**Recognition of a tryptophan-centered surface on a DUF3795 domain**

An exposed tryptophan is the most distinctive feature of this site: a broad, flat aromatic ring on a target helix, with acidic side chains close by. It belongs to a DUF3795 domain-containing protein from Spirochaetota, DUF being the label for a domain of unknown function. The binder is a minibinder of 92 residues. The structures and the outcomes below are all computed predictions, judged at the binding interface, and none is a laboratory measurement.

Target sequence: MNLEGKRDAYCGLYCGACPVFIQTAAAVADGKSDFSNPEGFCLGCKSSVVSGWCAECTLKSCAKAKGYDTCADCADYPCEPMKGFIEAGDWPYHIETPYNIALIKKEGKAAWMNHQKERWSCPGCGTAQDWYAKTCASCGKDQRGYEKKV
Starting design: GSPRELRAERLEERIARAVRRYRREHAEERRRFFRMFRRFRRHRVRGEPITAEEAREYADAFSEGFGRFGPPPFARRYRRLVRELRRIAARN

The tryptophan is target Trp53. In the starting design, binder residues Phe34, Phe66, Pro71, Phe74 and Tyr78 all touch it. The binder's long first helix also crosses the loop holding target Phe35, Pro38 and Glu39, while its third helix lies near target Asp90, Trp91 and Val150. Each variant below is compared with the working design, meaning the best design so far.

1. The first variant places three mutations on helix 1 of the binder: L11I, F34M and R44Q. Leu11 lies against target Gly31, Lys32, Ser33 and Phe35; Phe34 covers Gly52, Trp53 and Glu56; Arg44 forms a salt bridge with Asp90. Together the mutations are predicted to weaken binding, so the starting design remains the working design. Ile11 reaches only Val28 and Gly31, Met34 loses Trp53, and Gln44 rests on Trp91 without a salt bridge. Lost aromatic contact and lost charge pairing are likely causes, but the three changes cannot be separated.

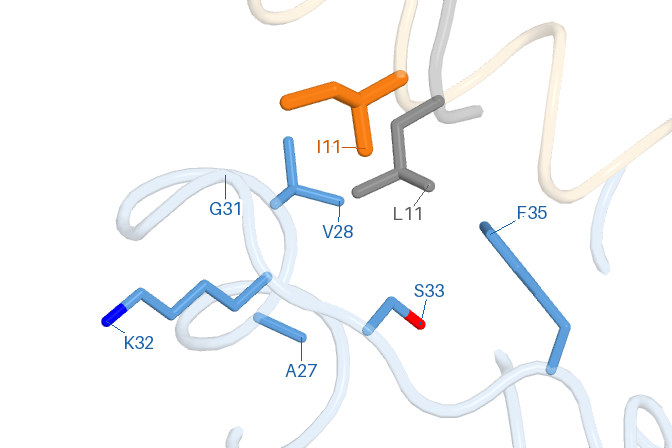
L11I on the binder, with the old side chain in gray, the new one in orange and target residues Val28, Gly31, Ser33 and Phe35 among those in blue. Throughout, dashed lines are the polar contacts of just the one model drawn; only those that persist from model to model count as bonds in the text.

2. A18M lies on helix 1 and R77P on helix 3. Ala18 makes only slight contact with target Phe35 and Pro38, whereas the Arg77 side chain lies against Asp90 and hydrogen-bonds to its backbone. Predicted affinity is essentially unchanged, and the variant is not carried forward. Met18 settles on Phe35, and Pro77 touches Lys148 and Val150. These new contacts may offset the lost hydrogen bond.

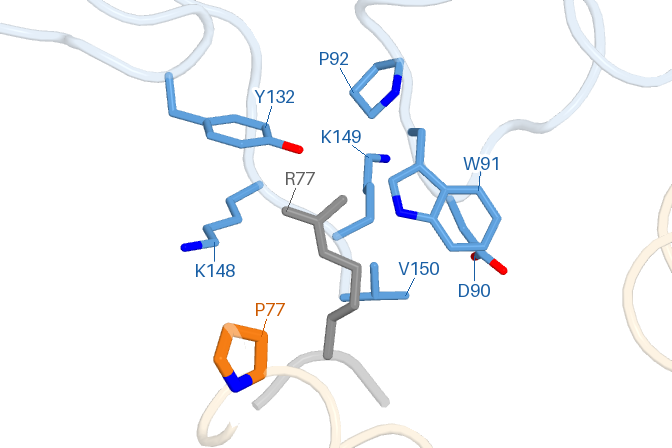
R77P on the binder, near target residues Asp90, Tyr132, Lys148 and Val150.

3. Two more helix 1 positions change in A8G and H43Q. Ala8 touches target Leu3 and Val28; His43 has no lasting contact with the target. The pair underperforms the working design in silico and is set aside. Neither Gly8 nor Gln43 makes a lasting contact, and Leu11 loses Gly31 and Lys32. Glycine lacks the methyl group that alanine offered, which may account for part of the loss.

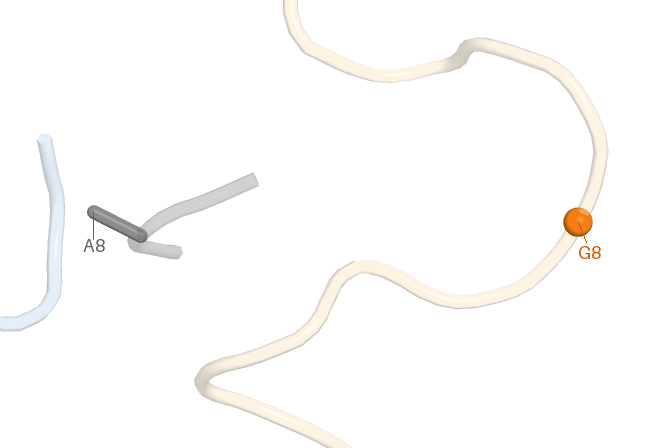
A8G, with the old binder laid onto the new pose; no target residue is close enough to be drawn.

4. The next variant combines R14H, on helix 1, with F69S, in the loop before helix 3. Arg14 lies along target Phe35, and Phe69 grazes Glu39, Gly52 and Trp53. Predicted affinity falls sharply, and the working design stands. The model yields no reliable arrangement, so new contacts cannot be read. Replacing a large aromatic ring with a small polar group may contribute, but R14H could matter as much.

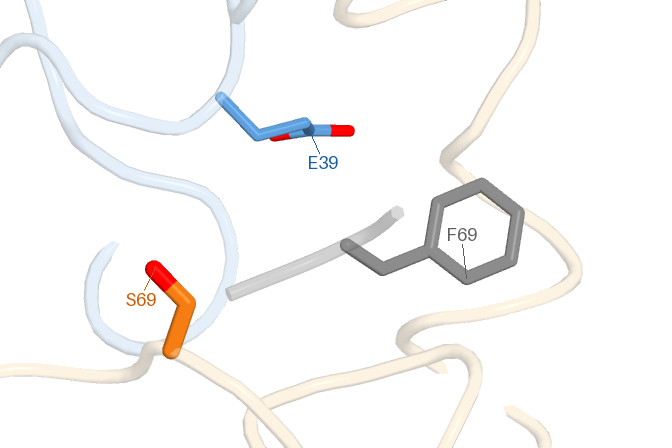
F69S, laid onto the earlier design's pose, with target residue Glu39.

5. Y78E and E84R both fall on helix 3. Tyr78 touches target Trp53 and Trp91 and hydrogen-bonds to Trp91, while Glu84 makes no lasting contact. This variant is predicted to strengthen binding and becomes the working design. Neither new side chain holds a lasting contact here, although binder Arg44 gains a hydrogen bond to the backbone of target Ala88. Several contacts disappear, among them that of Arg41 with Trp91, so the contacts do not explain the gain.

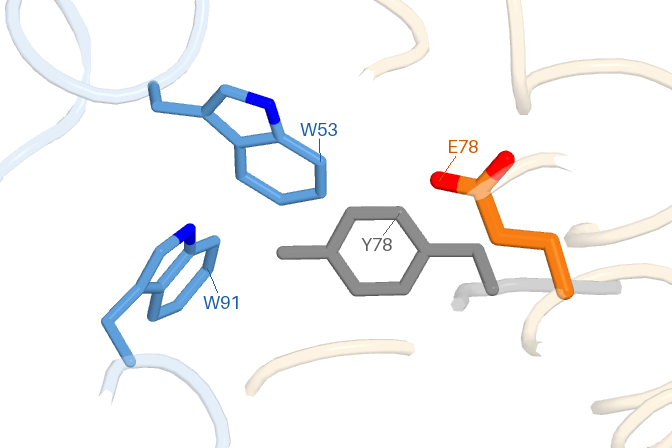
Y78E on the binder, beside target residues Trp53 and Trp91.

6. A8S and F33P change helix 1, and F66A changes the loop before helix 3. Ala8 touches target Val28; Phe33 and Phe66 both lie against Trp53. The combination is predicted to be severely damaging and is dropped. No dependable placement emerges from which to read contacts. Proline tends to disrupt a helix, so F33P is a plausible contributor, alongside the loss of two aromatic rings.

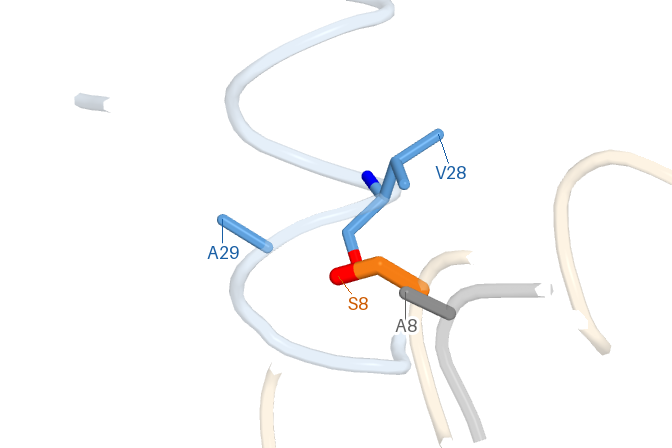
A8S on the binder, near target residues Val28 and Ala29.

7. Helix 1 takes three mutations: R30D, F34L and F37V. Arg30 forms salt bridges with target Glu39 and Glu56, Phe34 covers Gly52, Trp53 and Glu56, and Phe37 touches Trp53 and Trp91. In silico, the variant falls far behind the working design, which is kept. Once more the model is too uncertain to show what the new residues do. Aspartate would bring negative charge toward two glutamates, a likely penalty, though the lost aromatic rings may count too.

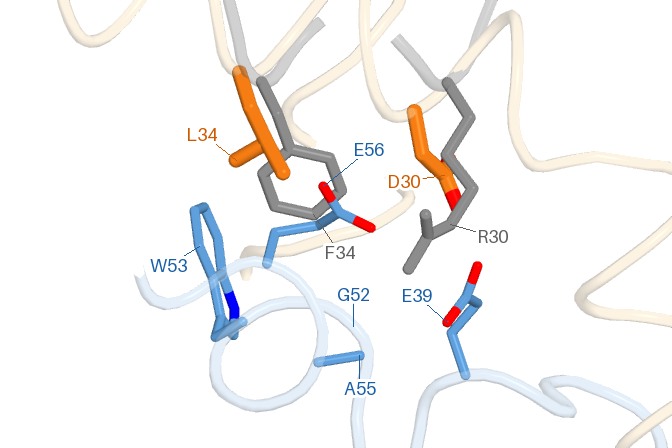
R30D and F34L, laid onto the earlier design's pose, with target residues Glu39, Gly52, Trp53 and Glu56 among those drawn.

8. L11E returns to the first helix, paired with L81I on helix 3. Leu11 rests on target Gly31, Lys32 and Ser33; Leu81 has no lasting contact. Predicted affinity rises, and both mutations are carried forward. The Glu11 side chain hydrogen-bonds to the side chain and backbone of Ser33 while touching Val28 and Gly31. Ile81 still makes no lasting contact. A polar side chain probably suits this serine-containing loop, although L81I is not tested separately.

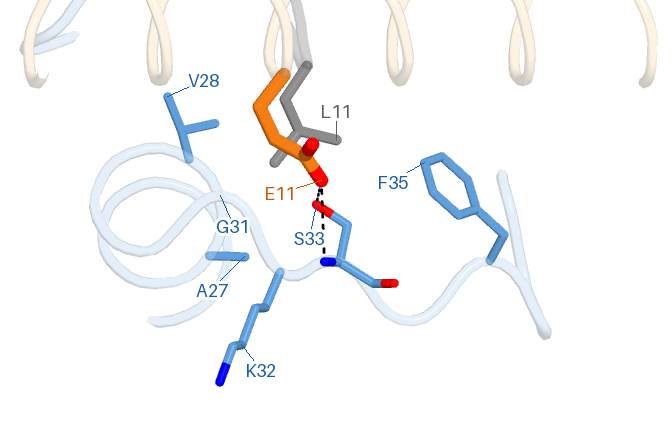
L11E on the binder, with target residues Val28, Gly31, Ser33 and Phe35 among those drawn.

9. Y22E sits on helix 1 and F74L on helix 3. Tyr22 lies over target Pro38 and Glu39, and Phe74 touches Lys148. The pair is predicted to weaken binding greatly, leaving the working design in place. Both new residues lose lasting contact, and the binder shifts on the target, with Arg30 drawing away from Glu39 and Phe33 from Trp53. Putting a glutamate near Glu39 is probably unfavorable, but F74L may share the blame.

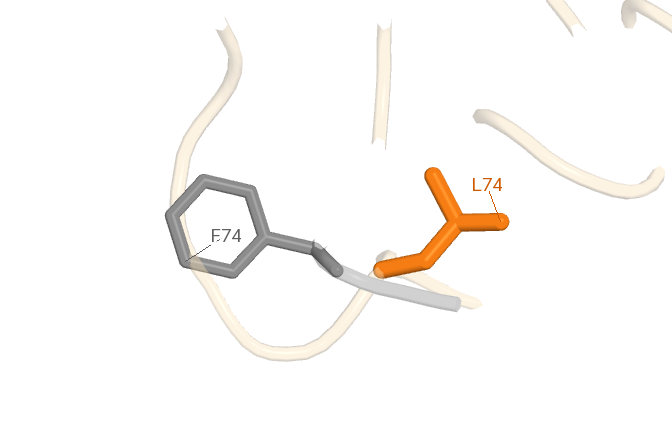
F74L, with the old binder laid onto the new pose; no target residue is close enough to be drawn.

10. Two aromatic residues enter helix 1 through E9Y and R14W. Glu9 only brushes target Leu3, while Arg14 lies along Phe35. Predicted affinity drops by a large margin, and neither mutation is kept. The resulting model is not trustworthy enough to give contacts. The added bulk may fit poorly, but nothing in the model confirms this.

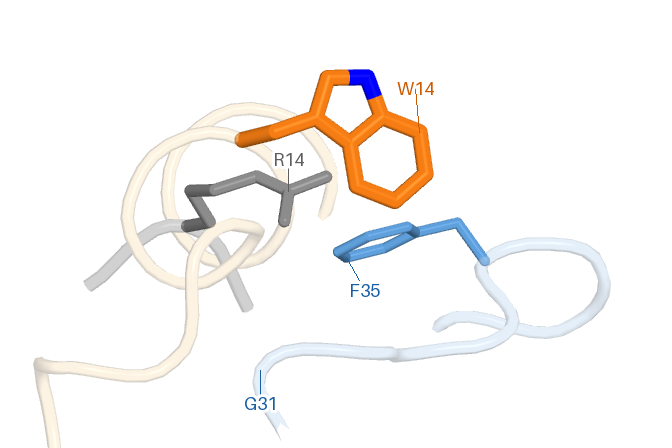
R14W, laid onto the earlier design's pose, with target residues Gly31 and Phe35.

11. R14I on helix 1 joins P71H in the loop leading to helix 3. Arg14 touches target Phe35; Pro71 touches Val20, Ser51 and Trp53. Despite its modest look, the variant is predicted to be highly damaging, and the working design is retained. Ile14 keeps Phe35, while His71 keeps all three neighbors and adds a hydrogen bond to Ser51. Binder Ala8 loses Val28, and Arg77 loses its salt bridge with Asp90. These changes do not readily explain so large a fall.

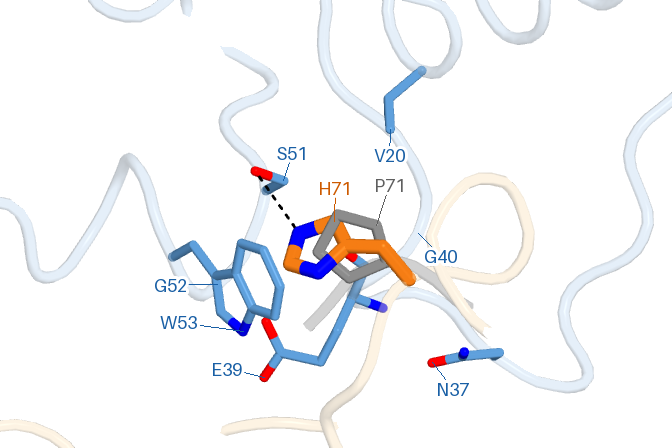
P71H on the binder, with target residues Val20, Ser51 and Trp53 among those drawn.

12. The same P71H now accompanies F34E on helix 1. Phe34 covers target Gly52, Trp53 and Glu56, and Pro71 again touches Val20, Ser51 and Trp53. The outcome is a large predicted loss of affinity, and the variant is rejected. Glu34 contacts Glu56, and Arg30 loses its contact there; His71 keeps its neighbors and hydrogen-bonds to the backbone of Glu39 and Gly52. Repulsion between Glu34 and Glu56 is a likely factor, though P71H is present as well.

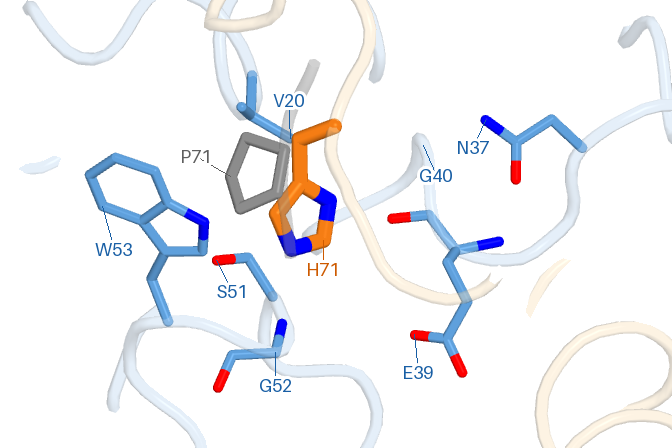
P71H in the variant that also carries F34E, with target residues Glu39, Ser51, Gly52 and Trp53 among those drawn.

13. V45R lies near the end of helix 1, and P73A and R77Q lie on helix 3. Val45 grazes target Gly84, Pro73 has no lasting contact, and Arg77 forms a salt bridge with Asp90. The trio outperforms the working design in silico and replaces it. Arg45 forms a salt bridge with Glu80 and touches Pro81 and Gly84; Ala73 lightly meets Pro19, Val20 and Gln23; Gln77 hydrogen-bonds to Tyr132. Phe74 also reaches Cys18 and Pro19. The new charge pair may help, but no single mutation can claim the gain.

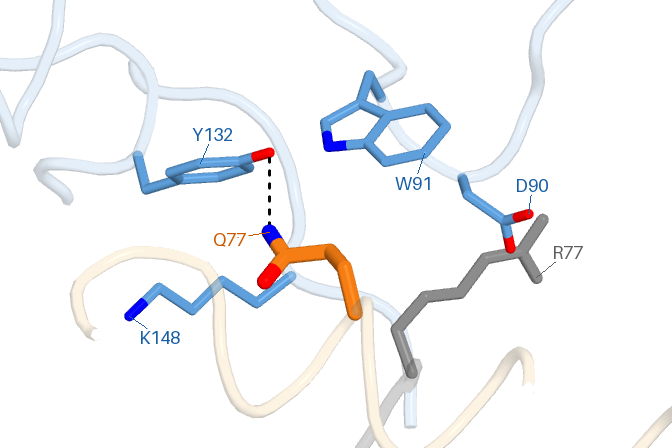
R77Q, with the old binder laid onto the new pose, near target residues Asp90, Trp91, Tyr132 and Lys148.

14. I15D and Y22L alter the face of helix 1 that meets the Phe35 loop. Ile15 touches target Ser33, Phe35, Phe41 and Val49, and Tyr22 lies over Pro38 and Glu39. This variant is predicted to bind far more weakly, so the working design is unchanged. No reliable set of new contacts can be drawn from the model. A charged aspartate is likely a poor match for these mostly hydrophobic neighbors, though Y22L may also contribute.

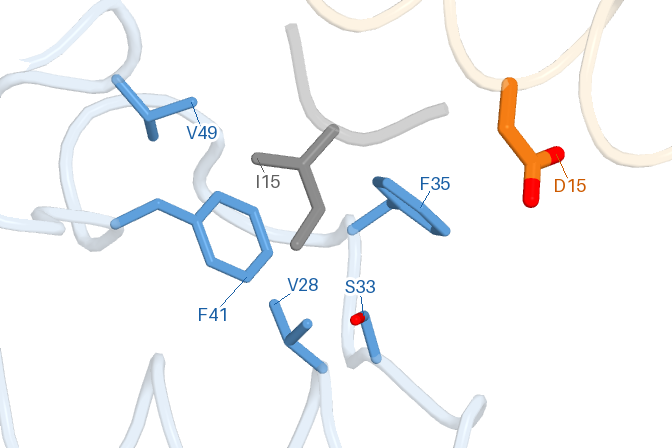
I15D, laid onto the earlier design's pose, with target residues Ser33, Phe35, Phe41 and Val49 among those drawn.

15. E11V and R44L each replace a charged helix 1 residue with a hydrophobic one. Glu11 hydrogen-bonds to target Ser33 and touches Val28 and Gly31; Arg44 forms a salt bridge with Asp90. Predicted affinity falls, and the variant is not adopted. Val11 keeps Val28 and Gly31 but not the hydrogen bonds, and Leu44 finds no lasting contact. The lost polar interactions probably matter, with their shares unknown.

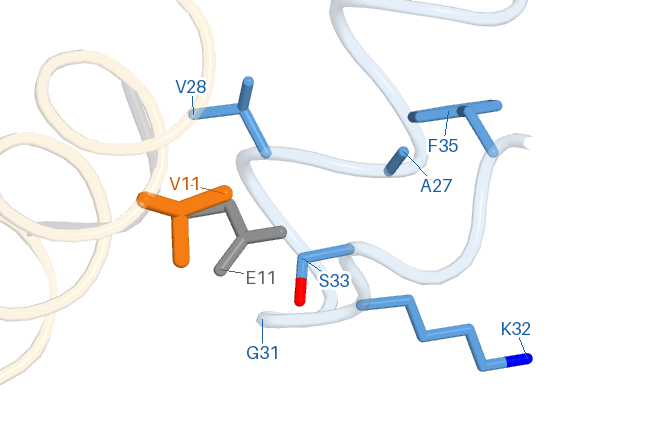
E11V on the binder, with target residues Val28, Gly31, Ser33 and Phe35 among those drawn.

16. R23L is on helix 1 and F74D on helix 3. Arg23 forms a salt bridge with target Glu39 and hydrogen-bonds to the backbone of Val50; Phe74 nestles among Cys18, Pro19, Val20, Trp91, Tyr93 and Tyr132. The two together are predicted to be strongly damaging, and the working design holds. Leu23 only skims Val50 and Ala55, and Asp74 has no lasting contact. A small charged residue cannot replace phenylalanine's hydrophobic contacts, while R23L also gives up a charge pair.

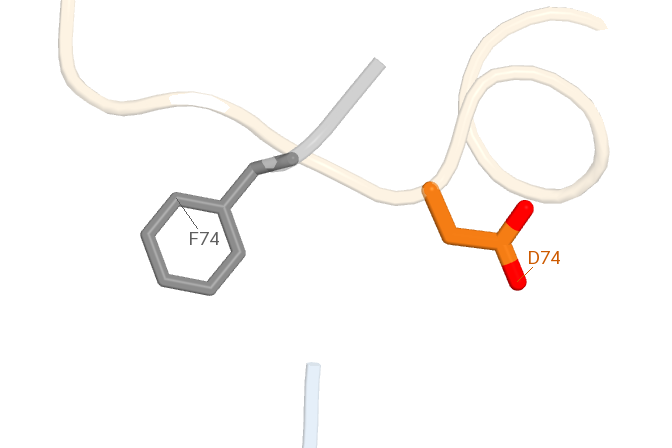
F74D, with the old binder laid onto the new pose; no target residue is close enough to be drawn.

17. E5F and R45N sit toward opposite ends of helix 1. Glu5 touches target Leu3, and Arg45 touches Glu80, Pro81 and Gly84, with a salt bridge to Glu80. The change is predicted to be tolerated, with no clear shift in affinity, and the working design stays as it is. Phe5 keeps Leu3, while Asn45 merely grazes its three neighbors. The salt bridge to Glu80 may therefore add little, unless E5F compensates for its loss.

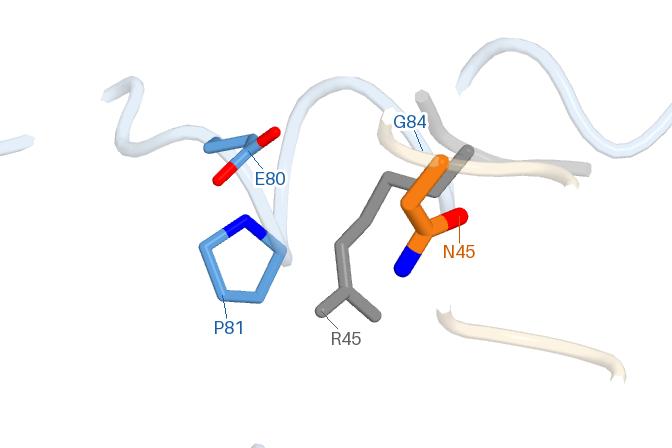
R45N on the binder, near target residues Glu80, Pro81 and Gly84.

18. G70S lies in the loop before helix 3, and A73V at the start of that helix. The backbone of Gly70 hydrogen-bonds to target Asn37; Ala73 lightly touches Pro19, Val20 and Gln23. The pair is predicted to be advantageous and is carried forward. Ser70 now contacts Trp53, and Val73 lightly meets Pro19, Val20 and Lys148. Phe37 regains Trp91, and Gln77 hydrogen-bonds to the backbone of Asp90, while Arg45 loses Glu80. Added contact around Trp53 and Trp91 may explain the gain, though the mutations are not separated.

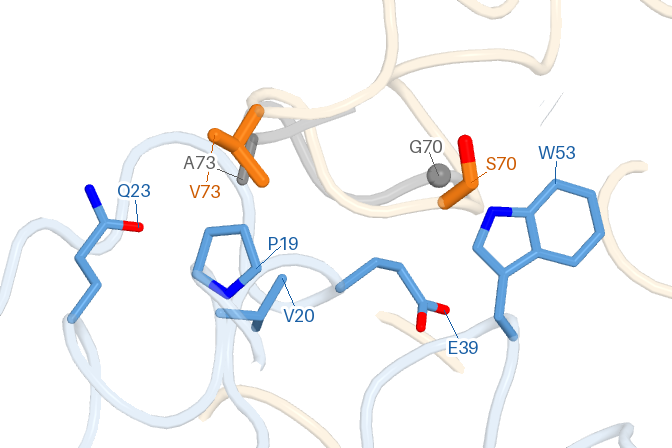
A73V and G70S on the binder, with target residues Pro19, Val20 and Trp53 among those drawn.

The best design overall is this last variant, predicted to bind far better than the starting design. Relative to the start it carries L11E, V45R, G70S, P73V, R77Q, Y78E, L81I and E84R. In its final model, Glu78 hydrogen-bonds to target Trp53 and Trp91, and Arg80 and Arg84 form salt bridges with Asp90.

Final design: GSPRELRAEREEERIARAVRRYRREHAEERRRFFRMFRRFRRHRRRGEPITAEEAREYADAFSEGFGRFSPPVFARQERRIVRRLRRIAARN

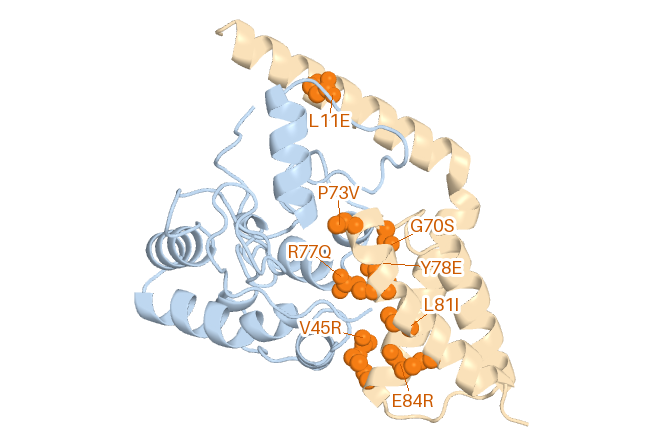
The whole final complex, with the target in pale blue, the binder in pale orange and the side chains that differ from the start as orange spheres.

**What this target wants from a binder**

The predictions favor an aromatic cluster around target Trp53 and Trp91. Binder Phe33, Phe34, Phe37 and Phe66 supply it, and every variant that replaces any of them fares worse, though always with other changes present. Phe74 belongs in the pocket formed by Pro19, Val20, Tyr93 and Tyr132; both leucine and aspartate there accompany large losses. Pro71 is best left alone, since histidine appears in two strongly weakened variants, even though its contacts look sound.

Near target Glu39 and Glu56, the predictions favor positive charge at binder positions 23 and 30, and they advise against adding acidic residues nearby. Tyr22, over Pro38, is best kept aromatic, as glutamate and leucine both coincide with large losses. Ile15 suits the hydrophobic surface around Phe35 and Phe41. Arg14 also appears worth keeping: histidine, tryptophan and isoleucine all accompany large losses, but never alone. At position 8, alanine is the safest choice, with glycine and serine both appearing in weaker variants.

Polar side chains have their place at the edges. Glutamate at position 11 suits Ser33, and the variants with isoleucine or valine there do worse than the designs they were compared with. Arginine at position 44 pairs with Asp90 in several models and is worth keeping, with the same caution about combined changes. Position 77 is more forgiving, and arginine at position 45 seems useful but not essential. Glutamate at position 78 belongs to an improved design, although its benefit was not isolated. Above all, the predictions favor preserving the aromatic core and the basic residues facing Glu39 and Glu56, and making changes around the rim.